The surface we are looking at is a patch of helices with a loop from near the N-terminus alongside, where small alanines and leucines lie among charged side chains. It belongs to a putative pterin-4-alpha-carbinolamine dehydratase from Micrococcaceae.

Here is that target: MDDAAHPDGIHAVDPQGQDALAAAVAGLPDWRLIGDRLVASYRFRGAPPAVAFIGTVGALAEELGHHPDLDWRYNTVHLASTTHDAGGRVTGKDLALARAVSEAAQAAGAKVVTGDRSGP

The binder began as this 113-residue nanobody: EVQLVESGGGVVQPGGSLRLSCVASRIGYRLGIMAWYRQTPGNQRDWLATILRSGMSRYADSVKGRFTVSRDNAKNTVYLQMNSLRPEDTALYYCRDLKYDYWGQGTLVTVSS

The two are predicted to dock like this:
């Protein structure tokens, strides 16, 4: 569910232009902008903690009203987020999701996988 | 605009306890996914705990077992109960609404004899 109808008219701030988007993404070290999508990958010690993390991501997505693409591969979870009804671009919804997921990943002891998607 | 306001900081001896509160300045604003951070001079803010509206919460390893985040949605308030305080817990403590990326001004906690 999109929180566009917040009681006082407040919603997640959308980046305005390429520079604002780059600045917002710089504040999210786990995430990279690939095309029109925010992407991050997290590696766990095994499949059970990866599955638990997926459950946490689901709870966050439900609360925020915004859901990522998710690809689970054994001990690794790959996430991609874009706003389809905004023409497939990154908006404040994607940034809010990425912030919440990053903190959940840290709490779960995940290793951030940067630029390397092949296993160990 | 919306301002988050922390309170409950102060000076306490090692082993003591404090309870921090976080509220929003605007009537009608509902706190979303809320997190607590702390900061010492010259360092980045350290994440401590996050709590969803449902009450589901997660903690940094450094504070697990000593700190508890909680919320009262009817009062639109989030709390951080800090027990067994140590001198290393001395910091400025902030709350943050993760959805909108709003921060409070911070409340100072000093743990010293």
């Amino acid at each position: 569910m999109d929180d566009a109808a917040h009681p006082d008219g407040i919603h997640a701030v959308d980046p305005q232009g390429q520079d604002a988007l780059a600045a917002a993404v710089a504040g999210l070290p786990d995430w990279r902008l690939i095309g029109d999508r925010l992407v991050a990958s997290y590696r766990f010690r095994g499949a059970p903690p990866a599955v638990a993390f997926i459950g946490t991501v689901g709870a966050l997505a439900e609360e925020l009203g915004h859901h990522p693409d998710l690809d689970w591969r054994y001990n690794t979870v790959h996430l991609a987020s874009t706003t389809h009804d905004a023409g497939g671009r990154v908006t404040g919804k994607d940034l809010a999701l990425a912030r919440a997921v990053s903190e959940a990943a840290q709490a779960a002891g995940a290793k951030v996988v940067t630029g390397d998607r092949s296993g160990p | 605009e919306v301002q988050l306001v922390e309170s409950g900081g102060g000076v306490v001896q090692p082993g003591g306890s404090l309870r921090l509160s976080c509220v929003a300045s605007r009537i009608g604003y509902r706190l979303g996914i809320m997190a607590w951070y702390r900061q010492t001079p010259g360092n980045q803010r350290d994440w401590l705990a996050t709590i969803l509206r449902s009450g589901m919460s997660r903690y940094a390893d450094s504070v697990k077992g000593r700190f508890t985040v909680s919320r009262d949605n009817a009062k639109n308030t989030v709390y951080l109960q800090m027990n067994s305080l140590r001198p290393e817990d001395t910091a400025l403590y902030y709350c943050r609404d993760l959805k909108y990326d709003y921060w409070g001004q911070g409340t100072l906690v000093t743990v010293s004899s």

Residues are numbered sequentially along each chain, not by an antibody scheme. Every structure and every change in binding was computed, not measured. Each round altered the best design so far, which I will call the incumbent.

We began with D101->E in the binder's CDR3, where the aspartate rested against target R99. The change seemed to hurt predicted binding badly. No reliable bound arrangement emerged. Since the charge was unchanged, the extra methylene may have been hard to accommodate.

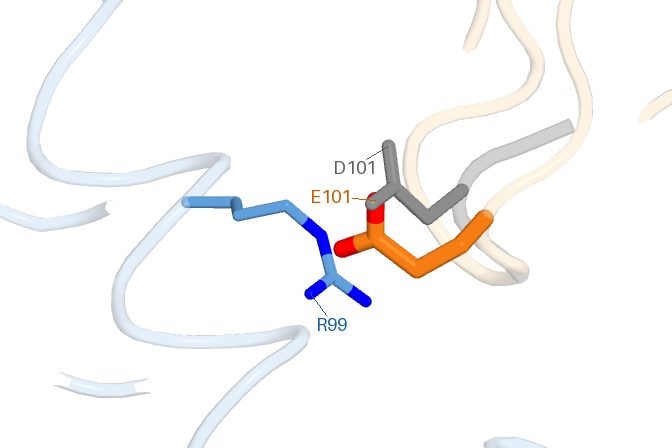
D101->E is overlaid on the earlier pose beside target R99, with the old side chain gray, the new one orange and the target blue. Only one of the repeated predictions is pictured each time, with dashes for its possible hydrogen bonds; a bond that most other predictions lack is treated as absent in the text.

Round two tried R30->Q in CDR1, where the arginine only grazed target H6. The variant's predicted affinity was similar to the incumbent's. Glutamine brushed target P7 and D8. Binder R26 lost target D8, while target E103 traded a hydrogen bond from binder Y37 for a salt bridge with binder R58. Position 30 was probably too peripheral to matter much.

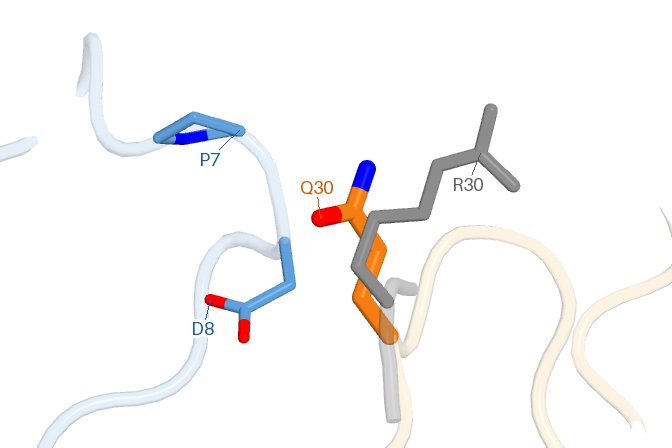
R30->Q is shown with target P7 and D8.

Next came Y100->D in CDR3. The tyrosine lay against target H6, I10, H11 and A12 and hydrogen-bonded to the I10 backbone. Relative to the incumbent, modelled binding persisted about unchanged. Aspartate gave up those contacts and merely skimmed target R99, and binder R26 again left target D8. Apparently this loop contributed less than its contacts suggested.

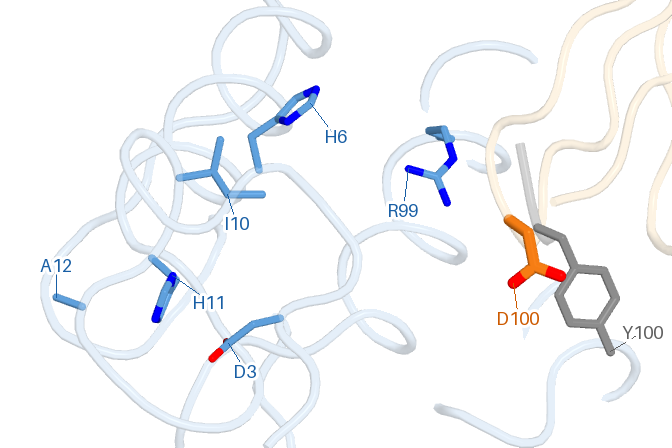
Y100->D is shown with target D3, H6, I10, H11, A12 and R99.

Round four made K99->E in CDR3. The binder's lysine formed a salt bridge with target D3, touched target L64 and made a backbone hydrogen bond to target R99. For this binder, the substitution greatly hindered predicted binding. The variant could not be placed with confidence, perhaps because a negative charge was unwelcome near target D3 and E63.

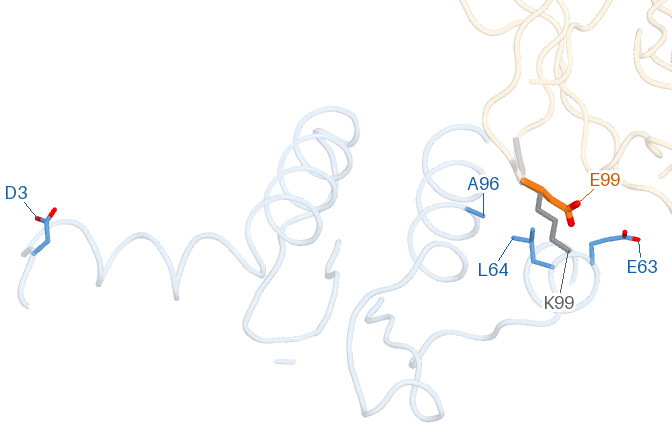
Binder K99->E is shown with target D3, E63, L64 and A96.

Then came Y102->F, at a CDR3 tyrosine that scarcely reached target I10. The change seemed to do next to nothing in the prediction. Phenylalanine settled more firmly against I10, but neither that contact nor the missing hydroxyl appeared to count for much.

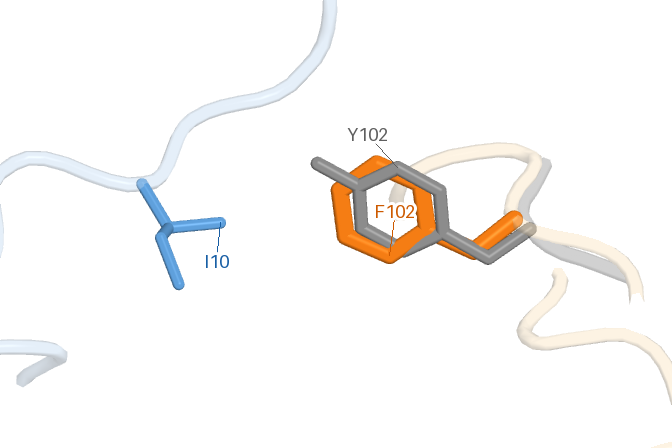
Y102->F is shown with target I10.

Round six tried R96->Y in CDR3. This arginine formed a salt bridge with target E103 while sitting near the like charge of target R99. The variant's computed affinity was far lower than the incumbent's. It had no dependable pose, and a rigid aromatic ring may have fitted poorly where a flexible cation had been.

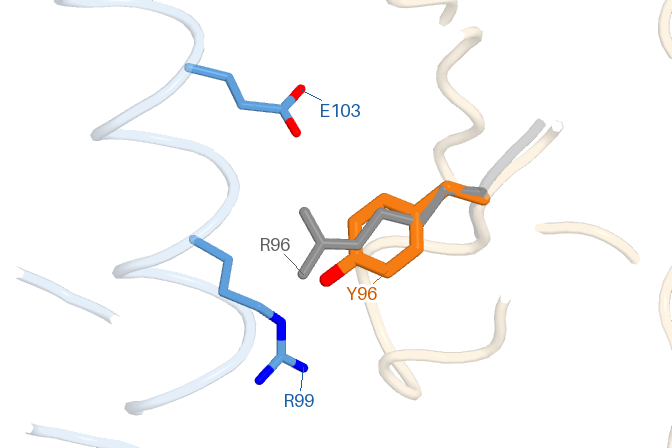
R96->Y is shown with target R99 and E103.

Round seven paired I33->D in CDR1 with Y100->L in CDR3. The isoleucine leaned on target E63 and L64, and the tyrosine on the target's N-terminal loop. Relative to the incumbent, predicted binding deteriorated sharply. No trustworthy complex emerged. I suspect the aspartate, placed beside an acid and a leucine, but neither substitution was tested alone.

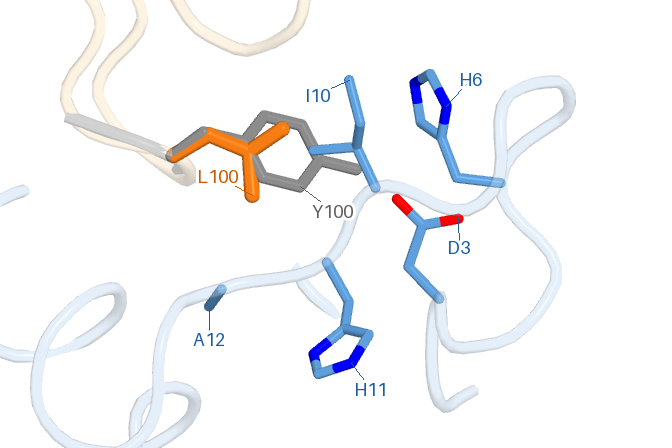
Y100->L is overlaid on the earlier pose with target D3, H6, I10, H11 and A12.

With K99->R we returned to the lysine that contacted target D3, L64 and R99. For this binder, the substitution hindered modelled binding. Arginine kept the L64 contact and the backbone hydrogen bond, and added a bond to the backbone of target E63, but lost the D3 salt bridge. Binder R26 and M56 also let go of target D8 and A59, respectively. Positive charge alone was apparently not enough, so shape probably mattered too.

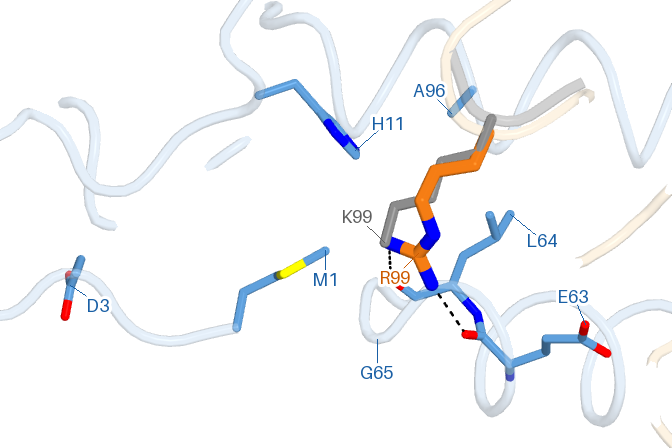
Binder K99->R is shown with target residues including D3, H11, E63 and L64.

Round nine made R96->D, replacing the arginine beside target R99 and E103. The change seemed to hurt predicted binding severely. No credible pose was found. An acid might have attracted R99, but it could also have repelled E103, and like tyrosine it lacked arginine's flexible, positively charged arm.

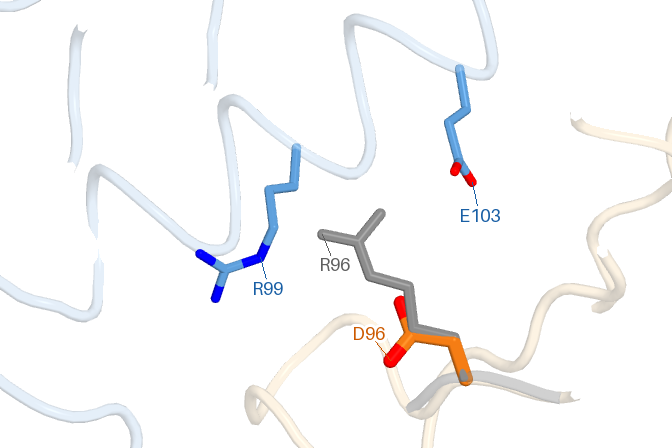
R96->D is overlaid on the earlier pose with target R99 and E103.

Next was G32->K in CDR1, where glycine made glancing contact with target E63. The variant's expected affinity was similar to the incumbent's. Lysine found no stable partner, and binder Y100 slipped off target I10. Putting a positive charge near an acid had not produced a salt bridge.

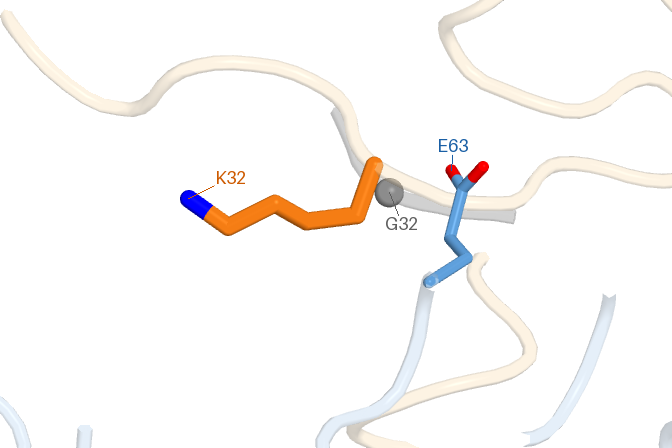
G32->K is shown with target E63.

Round eleven combined L98->H and Y102->F in CDR3. The leucine touched target E103 and made a backbone hydrogen bond to target R99, while the tyrosine grazed target I10. Relative to the incumbent, computed binding stayed about the same, so the starting design still stood.

The pose shifted, however. Histidine kept the backbone bond, nestled against target R99, A100 and E103, and hydrogen-bonded to E103, while phenylalanine had no lasting contact. Binder K99 and Y100 reached target V13, and binder D101 formed a salt bridge with target R99. The loss of target D8 by binder R26, and of target A59 by binder L52, may have offset these gains.

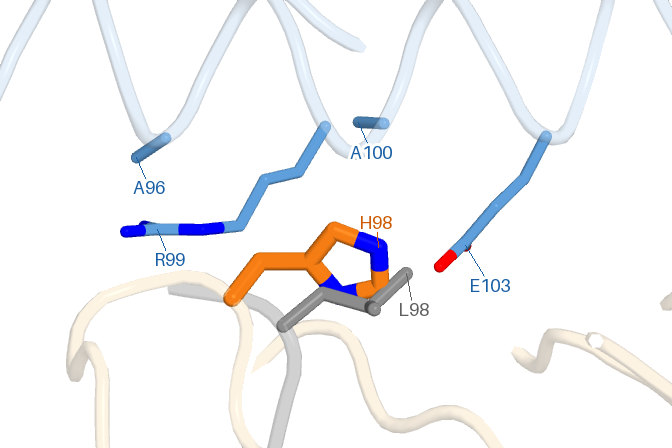
L98->H is shown with target A96, R99, A100 and E103.

Round twelve moved to CDR2 with R58->V. The arginine hydrogen-bonded to target T56 and lay across target A104 and A107. For this binder, the substitution helped predicted binding, and the variant became the incumbent. Valine sat against A107, binder M56 gained target T56, and binder L98 gained target A100. A compact nonpolar side chain plausibly suited this alanine-rich surface better. Notice that binder R96 lost its salt bridge to target E103, so that bridge alone may not explain the earlier results at position 96.

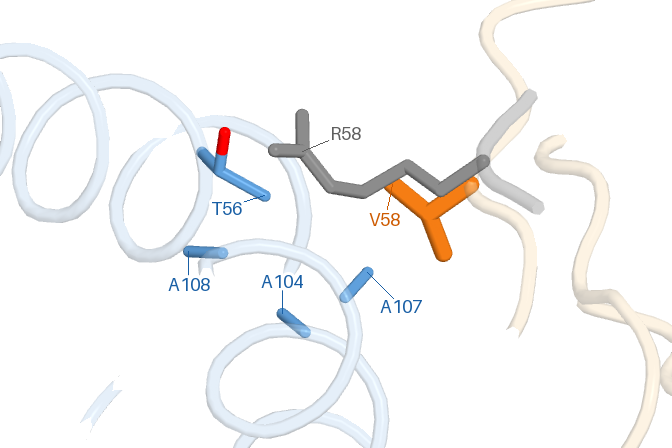
R58->V is shown with target T56, A104, A107 and A108.

On that background came I33->V, at the CDR1 isoleucine touching target E63 and L64. The change seemed to help predicted binding and was carried forward. Valine kept L64, binder S54 gained a backbone hydrogen bond to target E63, and binder R96 came to rest against target R99. Meanwhile binder L98 lost its contacts with target R99 and E103, and binder D101 lost R99. Removing one carbon may have let CDR2 settle closer while keeping the site hydrophobic.

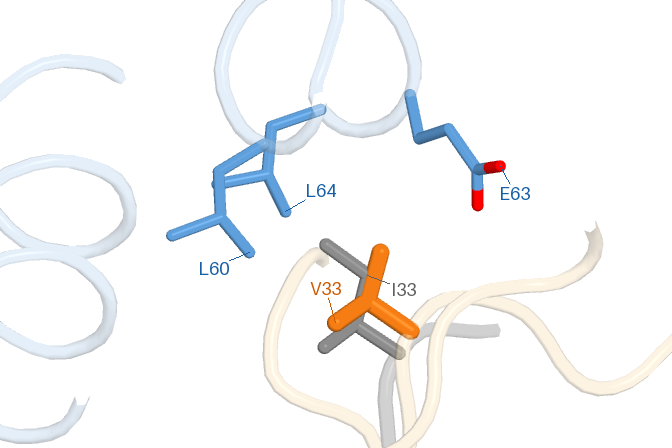
I33->V is shown with target L60, E63 and L64.

Round fourteen joined S57->T and Y59->M in CDR2. The serine had no consistent target contact, and the tyrosine just brushed target A107. The variant's predicted affinity was higher than the incumbent's, and it took over. The new residues touched the target no more than the old ones had. Elsewhere, binder Y37, V58 and Y100 gained target E103, A104 and G9, respectively, while binder T50 lost its hydrogen bond to E103 and binder L98 left target A100. The effect may have been indirect, but the contacts do not clearly explain it, and neither substitution can take the credit alone.

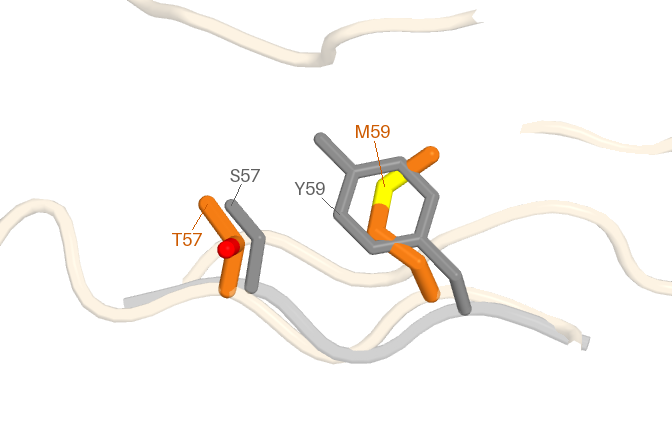
S57->T and Y59->M are shown, with no target residue near enough to draw.

Then came S54->T, at the CDR2 serine with a backbone hydrogen bond to target E63. Relative to the incumbent, modelled binding was essentially unchanged, and serine stayed. Threonine preserved the bond, as one might expect of a backbone interaction. Binder R53 gained contact with E63, while binder Y100 lost target G9.

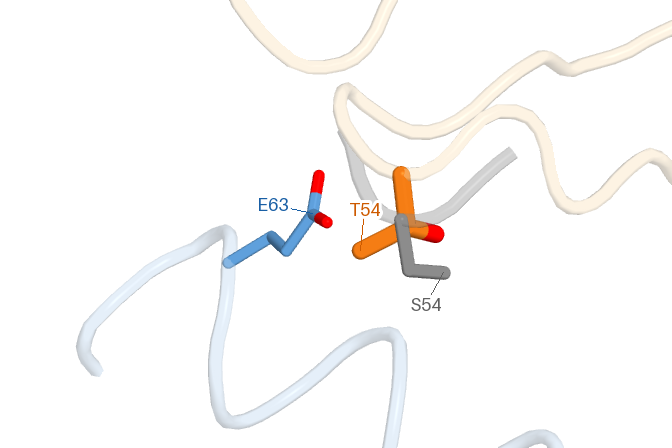
S54->T is shown with target E63.

Round sixteen tried K99->M. By now the binder's lysine lay against target H11 and L64 and shared a backbone-to-backbone hydrogen bond with target A12. For this binder, the substitution strongly hindered predicted binding and was dropped. No convincing pose remained. Methionine offered a similar shape without the charge, so, taken with glutamate and arginine, it suggested that both lysine's charge and its slender shape mattered.

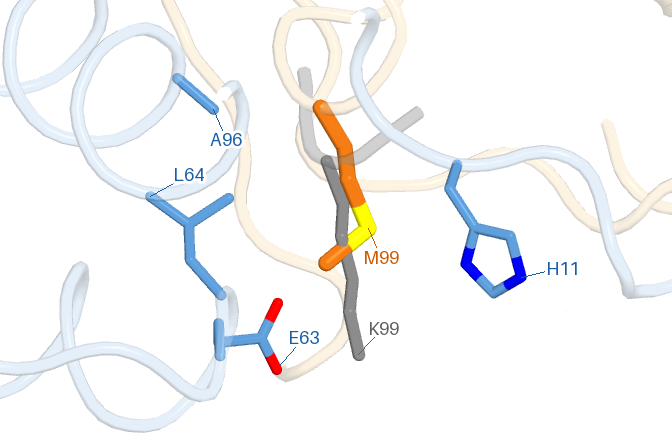
Binder K99->M is shown with target H11, E63, L64 and A96.

The best design overall carried I33->V, S57->T, R58->V and Y59->M. It was predicted to bind far better than the start, with a confidently modelled interface.

Its sequence was: EVQLVESGGGVVQPGGSLRLSCVASRIGYRLGVMAWYRQTPGNQRDWLATILRSGMTVMADSVKGRFTVSRDNAKNTVYLQMNSLRPEDTALYYCRDLKYDYWGQGTLVTVSS

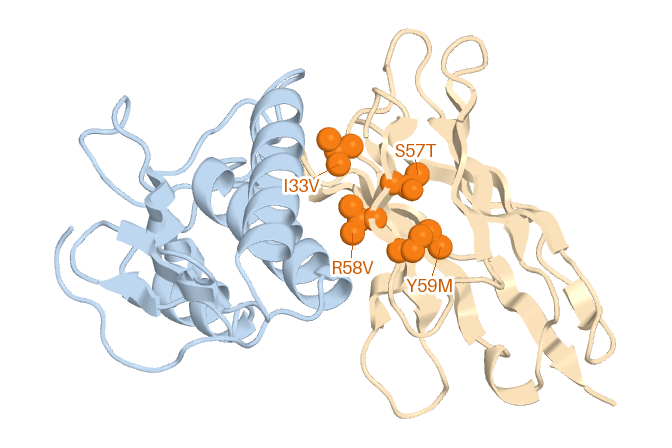
The whole final complex shows the target in pale blue and the binder in pale orange, with side chains that differ from the start as orange spheres.

So what did this target want? The predictions favored compact nonpolar side chains against its helices: binder V33 beside target E63 and L64, and binder V58 beside target A104. Around them, binder L52 and M56 covered the target helix from T56 to E63, the backbone of binder R53 and S54 bonded to E63, and framework Y37 and W47 hydrogen-bonded to target E103. Binder T57 and M59 were favored as a pair, for uncertain reasons.

In CDR3, the predictions favored keeping arginine at 96, lysine at 99 and the short aspartate at 101, and even charge-preserving substitutions at the latter two were costly. An acid at binder position 33 looked worth avoiding, though it was only tried in a pair. Binder positions 30, 32, 54, 98, 100 and 102 each tolerated a substitution without clear gain. Above all, the predictions favored a snug fit on the helices with those charged CDR3 residues left intact.